# Editing an antibody Fv against a Lactobacillaceae chemotaxis protein

The starting design is an antibody Fv that lies across the helices of a chemotaxis protein from Lactobacillaceae, possibly a single domain of it. All structures and binding outcomes here are computed predictions, and none comes from an experiment.

Target sequence: MKKATIQTYMPVLSKVIESTEKMGEELNPSFEKLRQAIDNDAVAKMVPAEFNDIQMEFSDGTEQYQQNLAQLKKVAVPARLMGRHRNLLAAYEAYTNACAAMTASMNIDDQTIDVAAFNQAETDQETEMGRVSNNVQRIMNTVM

Starting design: VH: DVQLQESGPGLVKPSQSLSLTCTVTGYSIAFAERQNWIRQFPGNKLEWMGYINLEGNTRYNPSLKSRISITRDTSKNQFFLQLNSVTTEDTATYYCAIDILFPSYWGQGTLVTVSA VL: DIVLTQSPTIMSVSPGEKVTLTCSASSSINFLNMYWYQQKPGSSPKVWIYSTSNLVSGVPARFSGSGSGTSYSLTISSMEAEDAASYFCLQRSSKGSTFGGGTKLELK

Folding the sequences together gives this model.
């Protein structure tokens, strides 16, 4: 079992945050295509392969966020950071759940979308990333 | 506290190479996401020049293409900028910065003048 | 490659007035990648807002950020003298970063 020190904890946190930002960047083109289709009431007019590929990309993204969450659950946490890390975990899990909810709003069987659920998931992602960011700043203030 | 300091010559002749060092204290660059170089031109326009990341991989602004090289020495907690074939248009204040999680920590900047 | 356009280039505002600074992107940006910097004369730029709407620790609560897609803004609910500075938007990207041209905010 690896000893819980700042030197073993901080790189894990850094990798998770980088992975989160990079995944958002990678998914953005697909998100914009879908957002435009929703806003123009044109989801039914999308090429079926394109709609399915977007859903698959969102699912893969959620899986990456779940892997990041698992890394945060696994890392050995220095005692003075345990409370802040617990709050970070809760926020990151809520963010991951919001990403899963966005994917779940898409129905590939009939090429429809639950717009209310999609919009709520988008809002929840922003809210929960704000909580993630706040907890990350509190951790930084403690160790810096 | 995290502190960054740029160092190097303040005057460089056209067609020569500009070389700068960023020395970091208070945090290991081996744990920082990216080690960046940024410059600010007369008139205040900011230009991101490039980074070297945690894995040692580099990304460069396409406008600087084959003229730029960023390297590092993690044992000295330093990273470096080389910009080749400079012209007077490269006159700027040069900053180093490291990305730690969401925030970036910047040096105070060093003015480099390219003049005959 | 993404171009960030900030307008106006200079804005003069009386104390207590609401300020809105805008940043337009040539193509859509994920909200996680949008940053705002504040720079005072003689100082290096400082991250002020990250991931569109999250204030850096110590930034006054009168500041806020918002936006999505190609349209982003920084708002000051009530202008104070210390808020006079240049403000830059940034798209931070694993493939390279882009700064906006900046808006200089002056106290009238």
């Amino acid at each position: 079992m690896k000893k819980a020190t700042i030197q073993t904890y901080m790189p894990v946190l850094s990798k998770v945050i980088e992975s989160t930002e990079k995944m958002g960047e990678e998914l953005n083109p697909s998100f914009e295509k879908l957002r435009q289709a929703i806003d123009n009431d044109a989801v039914a007019k999308m090429v079926p392969a394109e709609f399915n590929d977007i859903q698959m990309e969102f699912s893969d993204g959620t899986e990456q966020y779940q892997q990041n969450l698992a890394q945060l659950k696994k890392v050995a946490v220095p005692a003075r950071l345990m409370g802040r890390h617990r709050n970070l975990l809760a926020a990151y899990e809520a963010y991951t759940n919001a990403c899963a909810a966005m994917t779940a709003s898409m129905n590939i069987d009939d090429q429809t979308i639950d717009v209310a659920a999609f919009n709520q998931a988008e809002t929840d992602q922003e809210t929960e990333m704000g909580r993630v960011s706040n907890n990350v700043q509190r951790i930084m203030n403690t160790v810096m | 506290d995290v502190q960054l300091q740029e160092s190097g010559p303040g005057l460089v002749k056209p067609s020569q190479s500009l070389s700068l060092t960023c020395t970091v204290t208070g945090y290991s660059i081996a744990f920082a996401e990216r080690q960046n170089w940024i410059r600010q031109f007369p008139g205040n326009k900011l230009e991101w020049m490039g980074y070297i990341n945690l894995e040692g991989n580099t990304r460069y602004n396409p406008s600087l293409k084959s003229r730029i090289s960023i390297t590092r020495d993690t044992s000295k907690n330093q990273f470096f900028l080389q910009l080749n074939s400079v012209t007077t248009e490269d006159t700027a204040t040069y900053y180093c910065a490291i990305d730690i999680l969401f925030p970036s920590y910047w040096g105070q900047g060093t003015l480099v003048t390219v003049s005959a | 490659d993404i171009v960030l356009t900030q307008s106006p280039t200079i804005m003069s505002v009386s104390p207590g007035e609401k300020v809105t600074l805008t940043c337009s992107a040539s193509s859509s940006i994920n909200f996680l990648n949008m940053y705002w910097y504040q720079q005072k004369p003689g100082s290096s730029p400082k991250v002020w807002i990250y991931s569109t709407s999250n204030l850096v620790s110590g930034v006054p609560a009168r500041f806020s950020g918002s936006g999505s897609g190609t349209s982003y803004s920084l708002t000051i609910s009530s202008m104070e003298a210390e808020d006079a500075a240049s403000y830059f938007c940034l798209q931070r990207s694993s493939k390279g970063s882009t700064f906006g041209g900046g808006t200089k905010l002056e106290l009238k």

Numbering is sequential along each chain. Binder residues are marked VH or VL, and unmarked residues belong to the target.

In CDR-H3, VH Ile100, VH Leu101 and VH Phe102 cover a nonpolar patch that includes Leu13, Ile17, Val136 and Met140. Nearby runs an acidic stripe of Glu18, Glu21, Glu25 and Glu32, where VH Arg34 and VL Arg92 form salt bridges with Glu21. CDR-L1 rests against Gly24 and Asn28, while CDR-L2 hydrogen-bonds to Gln137.

Trial 1. VL Ser93Asp replaces a CDR-L3 serine that hydrogen-bonds to Glu25. One would expect this variant to bind more weakly than the starting design. The aspartate sits against Glu25 without that bond, so repulsion between carboxylates is the likely cause.

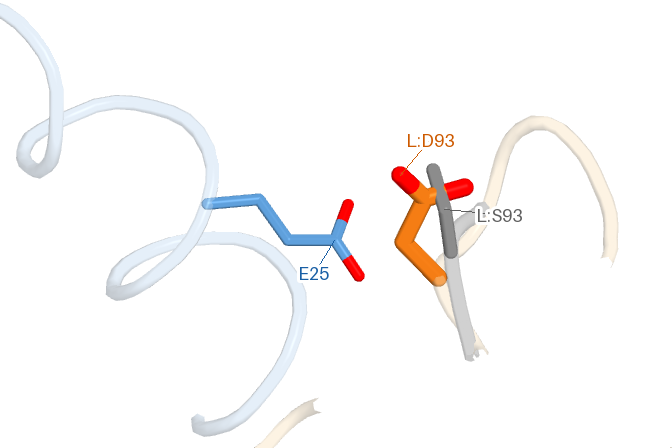
VL Ser93Asp beside Glu25, with the old side chain gray, the new one orange and the target blue. These views use one predicted model apiece and draw its polar contacts as dashes; the text counts only contacts that most of the models share.

Trial 2. VH Tyr27Phe + VH Leu101Arg changes a tyrosine touching Met144 and a leucine nestled among Met10, Leu13, Ser14, Val136 and Met140. The variant loses a great deal of predicted affinity. Neither new residue can be placed reliably. Burying a charge in the nonpolar patch is a plausible cost, but the edits are not separated.

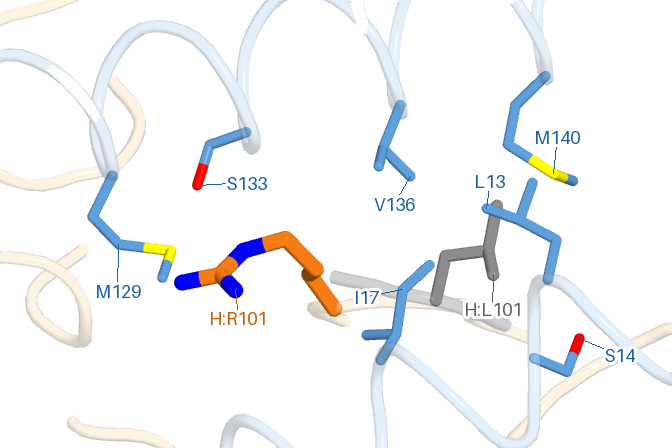
VH Leu101Arg with Leu13, Ile17, Val136 and Met140.

Trial 3. VH Phe102His alters the ring lying on Ile17, Ser133 and Val136. Predicted affinity is greatly diminished. Histidine keeps the latter two contacts but loses Ile17, suggesting that a smaller, more polar ring covers this patch poorly.

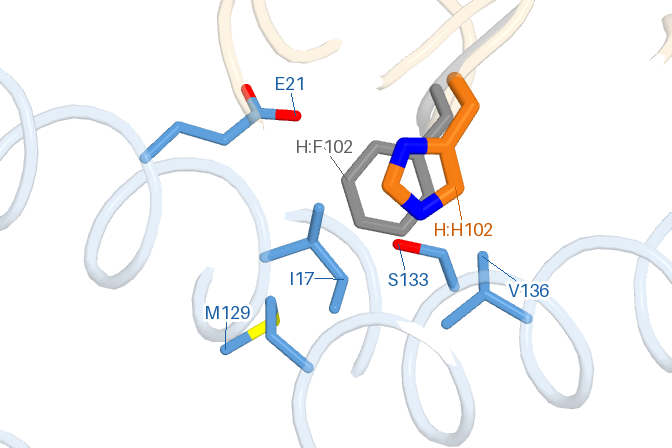
VH Phe102His with Ile17, Glu21, Ser133 and Val136.

Trial 4. VL Ser28Asn + VL Tyr50Phe changes a serine hydrogen-bonded to Asn28 and Glu32, and a framework tyrosine bonded to Gln137 and the Ser133 backbone. One would expect about equally tight binding, so the starting design stays. The bonds disappear, but the asparagine still touches Glu32 and the ring still meets Ser133 and Gln137. Perhaps those bonds offer little advantage over bonds to water.

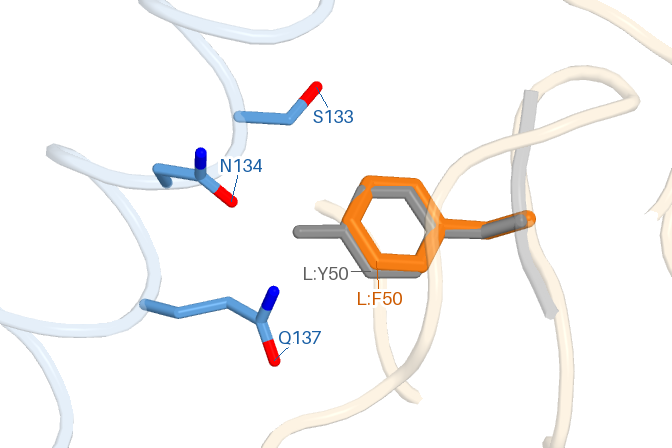
VL Tyr50Phe with Ser133, Asn134 and Gln137.

Trial 5. VH Tyr27Asn replaces the CDR-H1 ring resting on Met144. The variant loses much of its computed affinity. Asparagine still touches Met144 and adds a hydrogen bond to the Val143 backbone, so its own contacts do not explain the drop. The ring may support the surrounding loops, whose contacts shift.

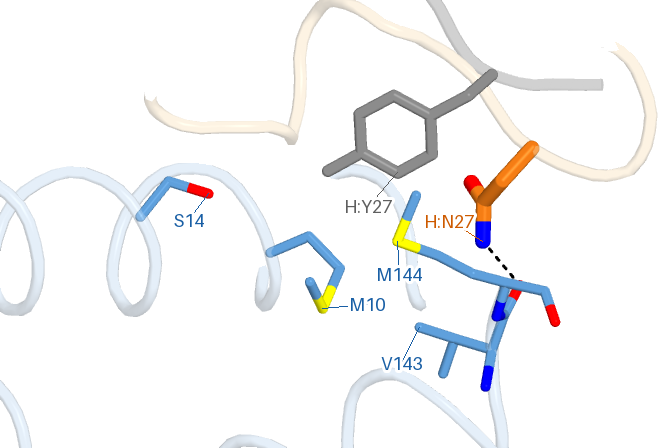
VH Tyr27Asn with Met10, Ser14, Val143 and Met144.

Trial 6. VL Leu55Trp + VL Lys95Glu changes a leucine whose backbone bonds to Gln137 and a lysine that grazes Glu25. Predicted affinity is roughly retained, and neither edit is kept. The backbone bond survives and the glutamate finds no lasting partner, so these side chains probably contribute little.

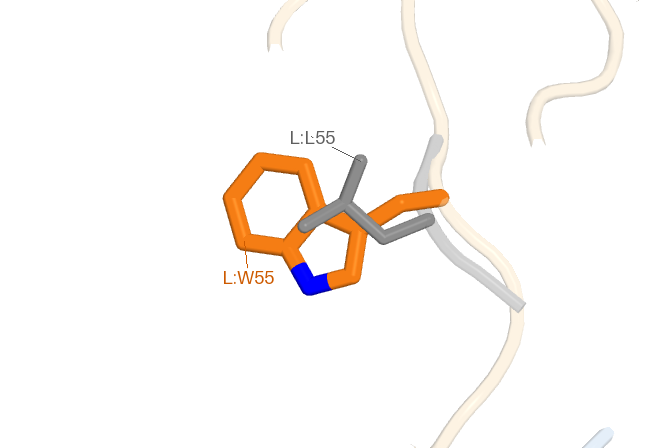
VL Leu55Trp, with no target residue near enough to draw.

Trial 7. VL Asn30Tyr replaces a CDR-L1 asparagine that touches Gly24 and Asn28 and bonds to the Gly24 backbone. One would expect tighter binding, and this becomes the best design so far. Tyrosine gives up the bond but lies across Gly24, Glu25 and Asn28. Glycine leaves an open spot on a helix, which a flat ring probably covers well.

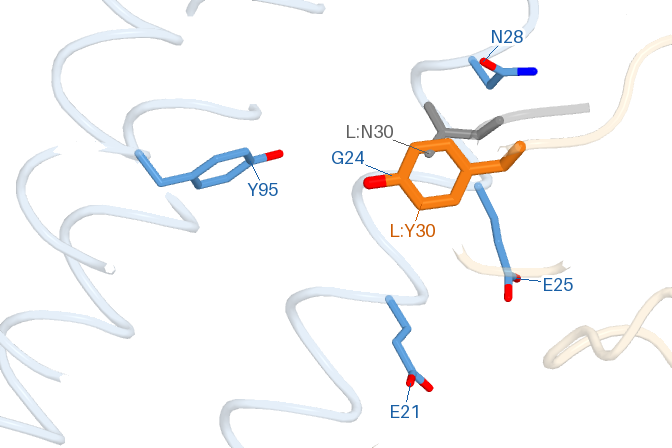
VL Asn30Tyr with Gly24, Glu25 and Asn28.

Trial 8. VH Glu55Lys + VH Phe102Lys changes a glutamate near Glu18 and the ring now contacting Ile17, Glu21, Ser133 and Val136. The variant suffers a large loss of predicted affinity. VH Lys55 makes no stable contact, while VH Lys102 forms a salt bridge with Glu21 but leaves Ile17 and Val136. As with histidine, lost nonpolar packing is a likely cause, though either edit could contribute.

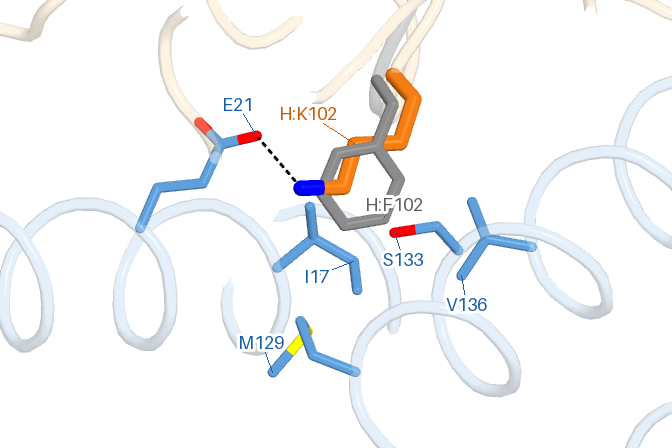
VH Phe102Lys with Ile17, Glu21, Ser133 and Val136.

Trial 9. VL Phe31Gly removes a ring that initially touches Glu126 and Met129 but has no persistent contact in the best design so far. Computed affinity is essentially retained, and the edit is not carried forward. Glycine makes no lasting contact either, so the ring seems dispensable here.

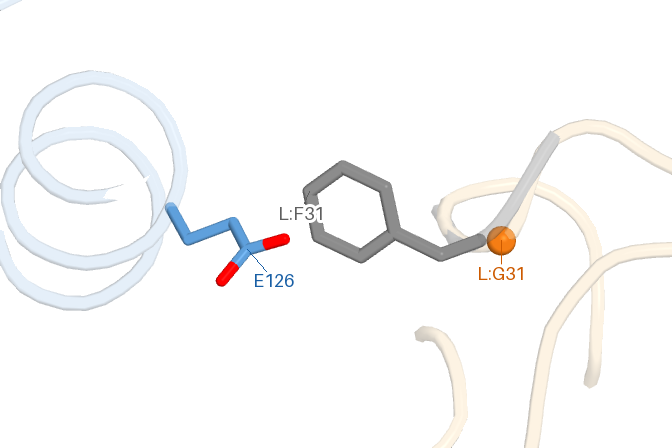
VL Phe31Gly with Glu126.

Trial 10. VL Arg92Leu replaces the CDR-L3 arginine paired with Glu21. One would expect weaker binding than for the best design so far. Leucine only brushes Glu25, and losing the salt bridge on this acidic surface probably accounts for the decline.

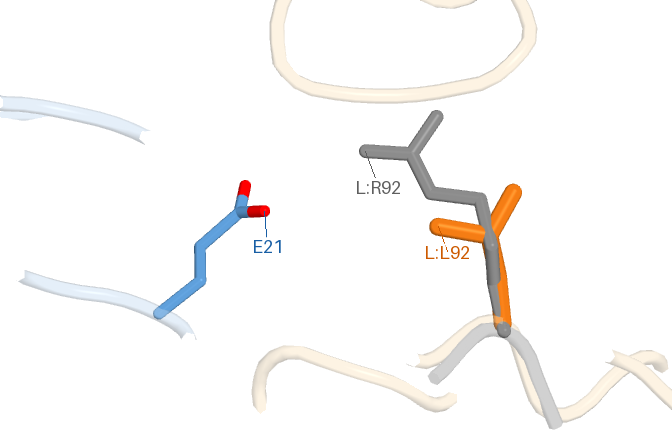
VL Arg92Leu with Glu21.

Trial 11. VH Asn53Arg + VH Ile100Val changes an asparagine just reaching Glu18 and an isoleucine resting on Met140. The variant loses predicted affinity by a wide margin. Arginine gains a salt bridge with Glu18 and valine still meets Met140, so the contacts explain neither the loss nor which edit causes it.

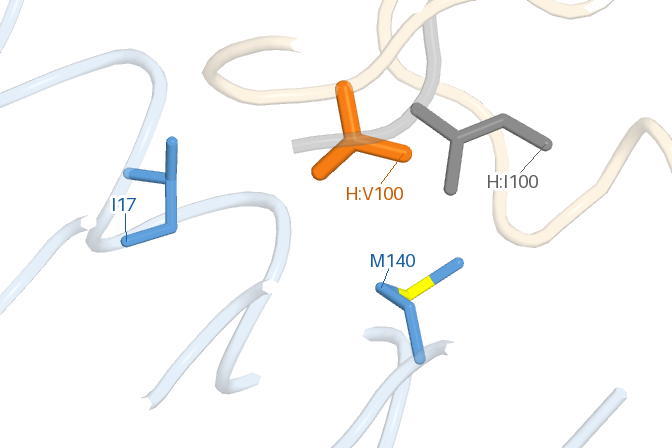
VH Ile100Val with Ile17 and Met140.

Trial 12. VH Pro103Phe + VL Tyr50Phe changes a CDR-H3 proline with no regular target contact and the tyrosine bonded to Gln137. Predicted affinity is improved, and both edits join VL Asn30Tyr in the best design so far. VH Phe103 lies against Gln137 and Met140, and VL Phe50 against Ser133 and Gln137. Broader packing around Gln137 may help, but the gain belongs to the pair.

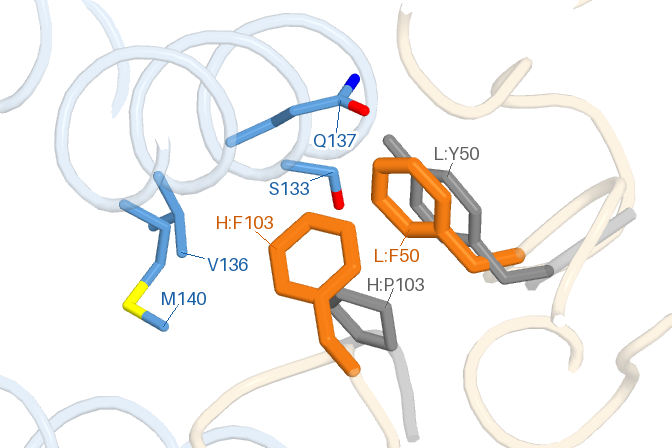
VH Pro103Phe + VL Tyr50Phe with Ser133, Val136, Gln137 and Met140.

Trial 13. VH Phe103Pro + VL Phe31Arg replaces the new ring on Gln137 and Met140, along with a ring now touching Met129. One would expect much the same binding, and neither edit is kept. Proline loses those contacts, and arginine only skims Glu126. Either both rings matter little or the edits offset each other.

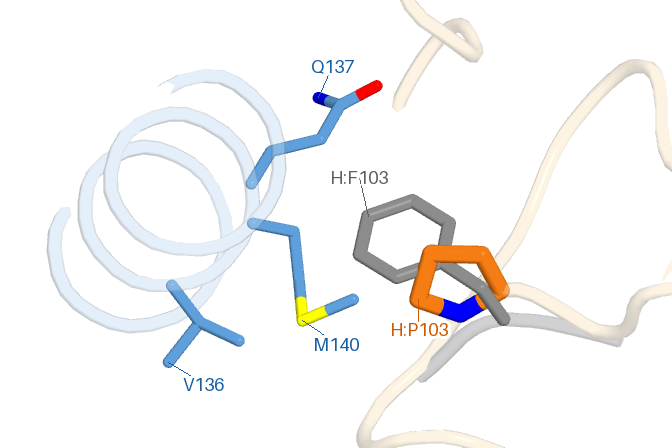
VH Phe103Pro with Val136, Gln137 and Met140.

Trial 14. VH Phe103Thr changes only the ring against Gln137 and Met140. The variant roughly keeps its predicted affinity, and phenylalanine stays. Threonine makes no sustained contact, which suggests that this ring's packing cannot by itself explain the gain in trial 12.

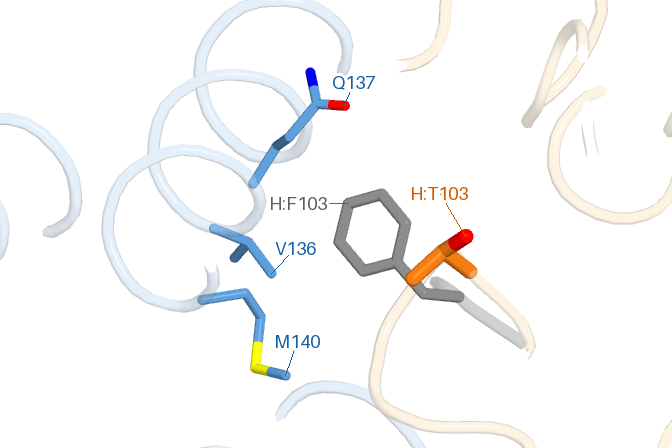
VH Phe103Thr with Val136, Gln137 and Met140.

Trial 15. VL Tyr30Lys replaces the ring spanning Gly24, Glu25 and Asn28. Modelled affinity is diminished versus the best design so far. Lysine bonds to Gln125 and, through its backbone, to Asn28, and touches the target's Phe31. These contacts apparently do not make up for a ring over Gly24.

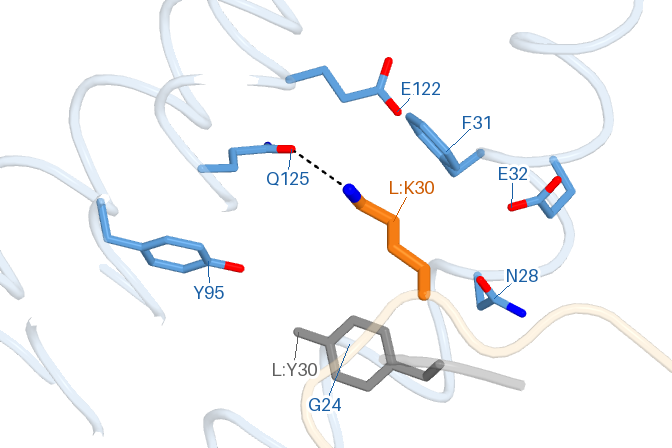
VL Tyr30Lys with the target's Gly24, Asn28, Phe31 and Gln125.

Trial 16. VH Leu54Arg + VL Ser51Gln changes CDR-H2 and CDR-L2 residues that scarcely reach Glu18 and Ser133, respectively. The variant gains predicted affinity and becomes the best design so far. Arginine forms a salt bridge with Glu18 and a hydrogen bond to Ser14, while glutamine bonds to Glu21 and Ser133. Longer polar side chains plausibly close gaps here, though their separate shares are unknown.

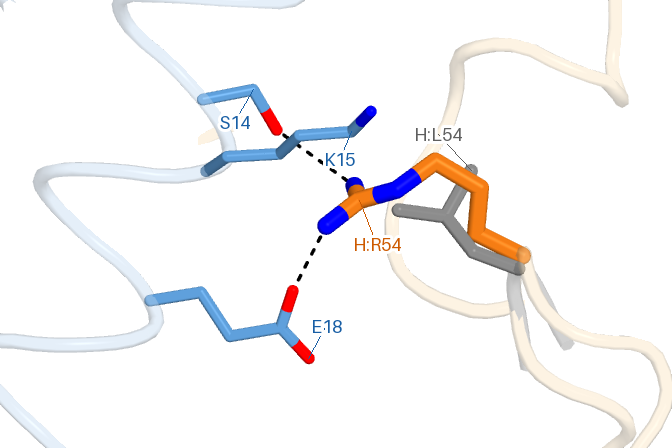
VH Leu54Arg with Ser14, Lys15 and Glu18.

Trial 17. VL Ser28Arg + VL Gln51Glu changes the serine bonded to Glu32 and the glutamine linking Glu21 and Ser133. One would expect binding about as tight as before, and neither edit is kept. Arginine forms a salt bridge with Glu32, while glutamate keeps the Ser133 bond but puts negative charge beside Glu21. Attraction and repulsion may cancel.

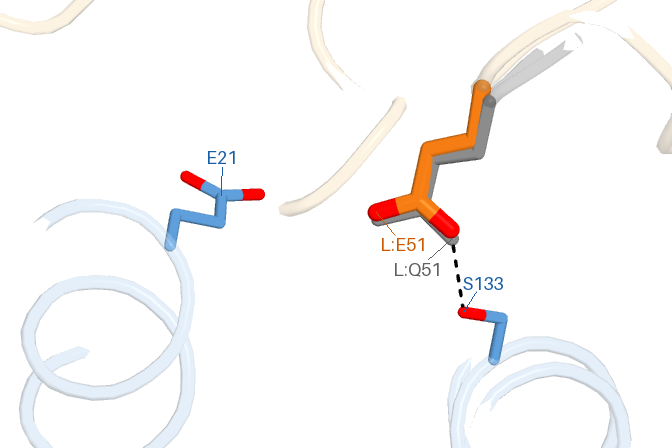
VL Gln51Glu with Glu21 and Ser133.

The best design overall comes from trial 16 and carries VH Leu54Arg + VH Pro103Phe + VL Asn30Tyr + VL Tyr50Phe + VL Ser51Gln. It is predicted to bind far more tightly than the start, with a confidently modelled interface.

Final design: VH: DVQLQESGPGLVKPSQSLSLTCTVTGYSIAFAERQNWIRQFPGNKLEWMGYINREGNTRYNPSLKSRISITRDTSKNQFFLQLNSVTTEDTATYYCAIDILFFSYWGQGTLVTVSA VL: DIVLTQSPTIMSVSPGEKVTLTCSASSSIYFLNMYWYQQKPGSSPKVWIFQTSNLVSGVPARFSGSGSGTSYSLTISSMEAEDAASYFCLQRSSKGSTFGGGTKLELK

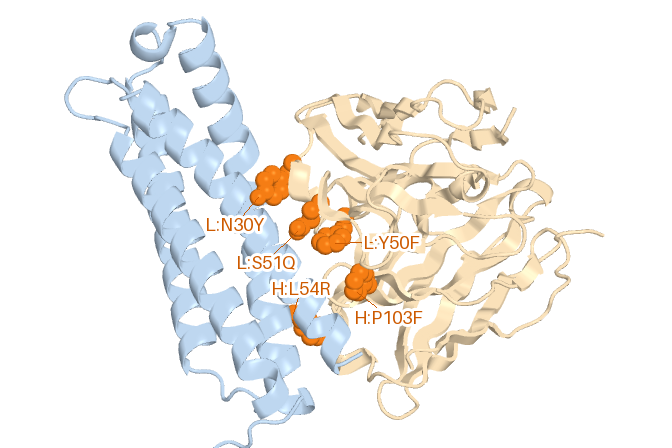
The whole final complex, with the target pale blue, the binder pale orange and side chains that differ from the start as orange spheres.

Against this target, the predictions favor a nonpolar CDR-H3 over Leu13, Ile17, Val136 and Met140. The evidence is clearest for VH Phe102, since VH Ile100 and VH Leu101 change only in paired edits. They also favor tyrosine at VH 27, beside Met144, and at VL 30, over Gly24. Along the acidic stripe they prefer positive or neutral hydrogen-bond donors: VL Ser93, VH Arg54 together with VL Gln51, and VL Arg92, although its salt bridge is absent from the final model. VH Phe103 and VL Phe50 are favored as a pair, yet VH 103 tolerates other side chains, as does VL 31.

The predictions argue against polar or charged residues in the nonpolar patch, an acid pressed against Glu25, and giving up the rings at VH 27, VH 102 or VL 30. A new salt bridge or hydrogen bond does not by itself ensure tighter predicted binding, especially when it replaces good packing.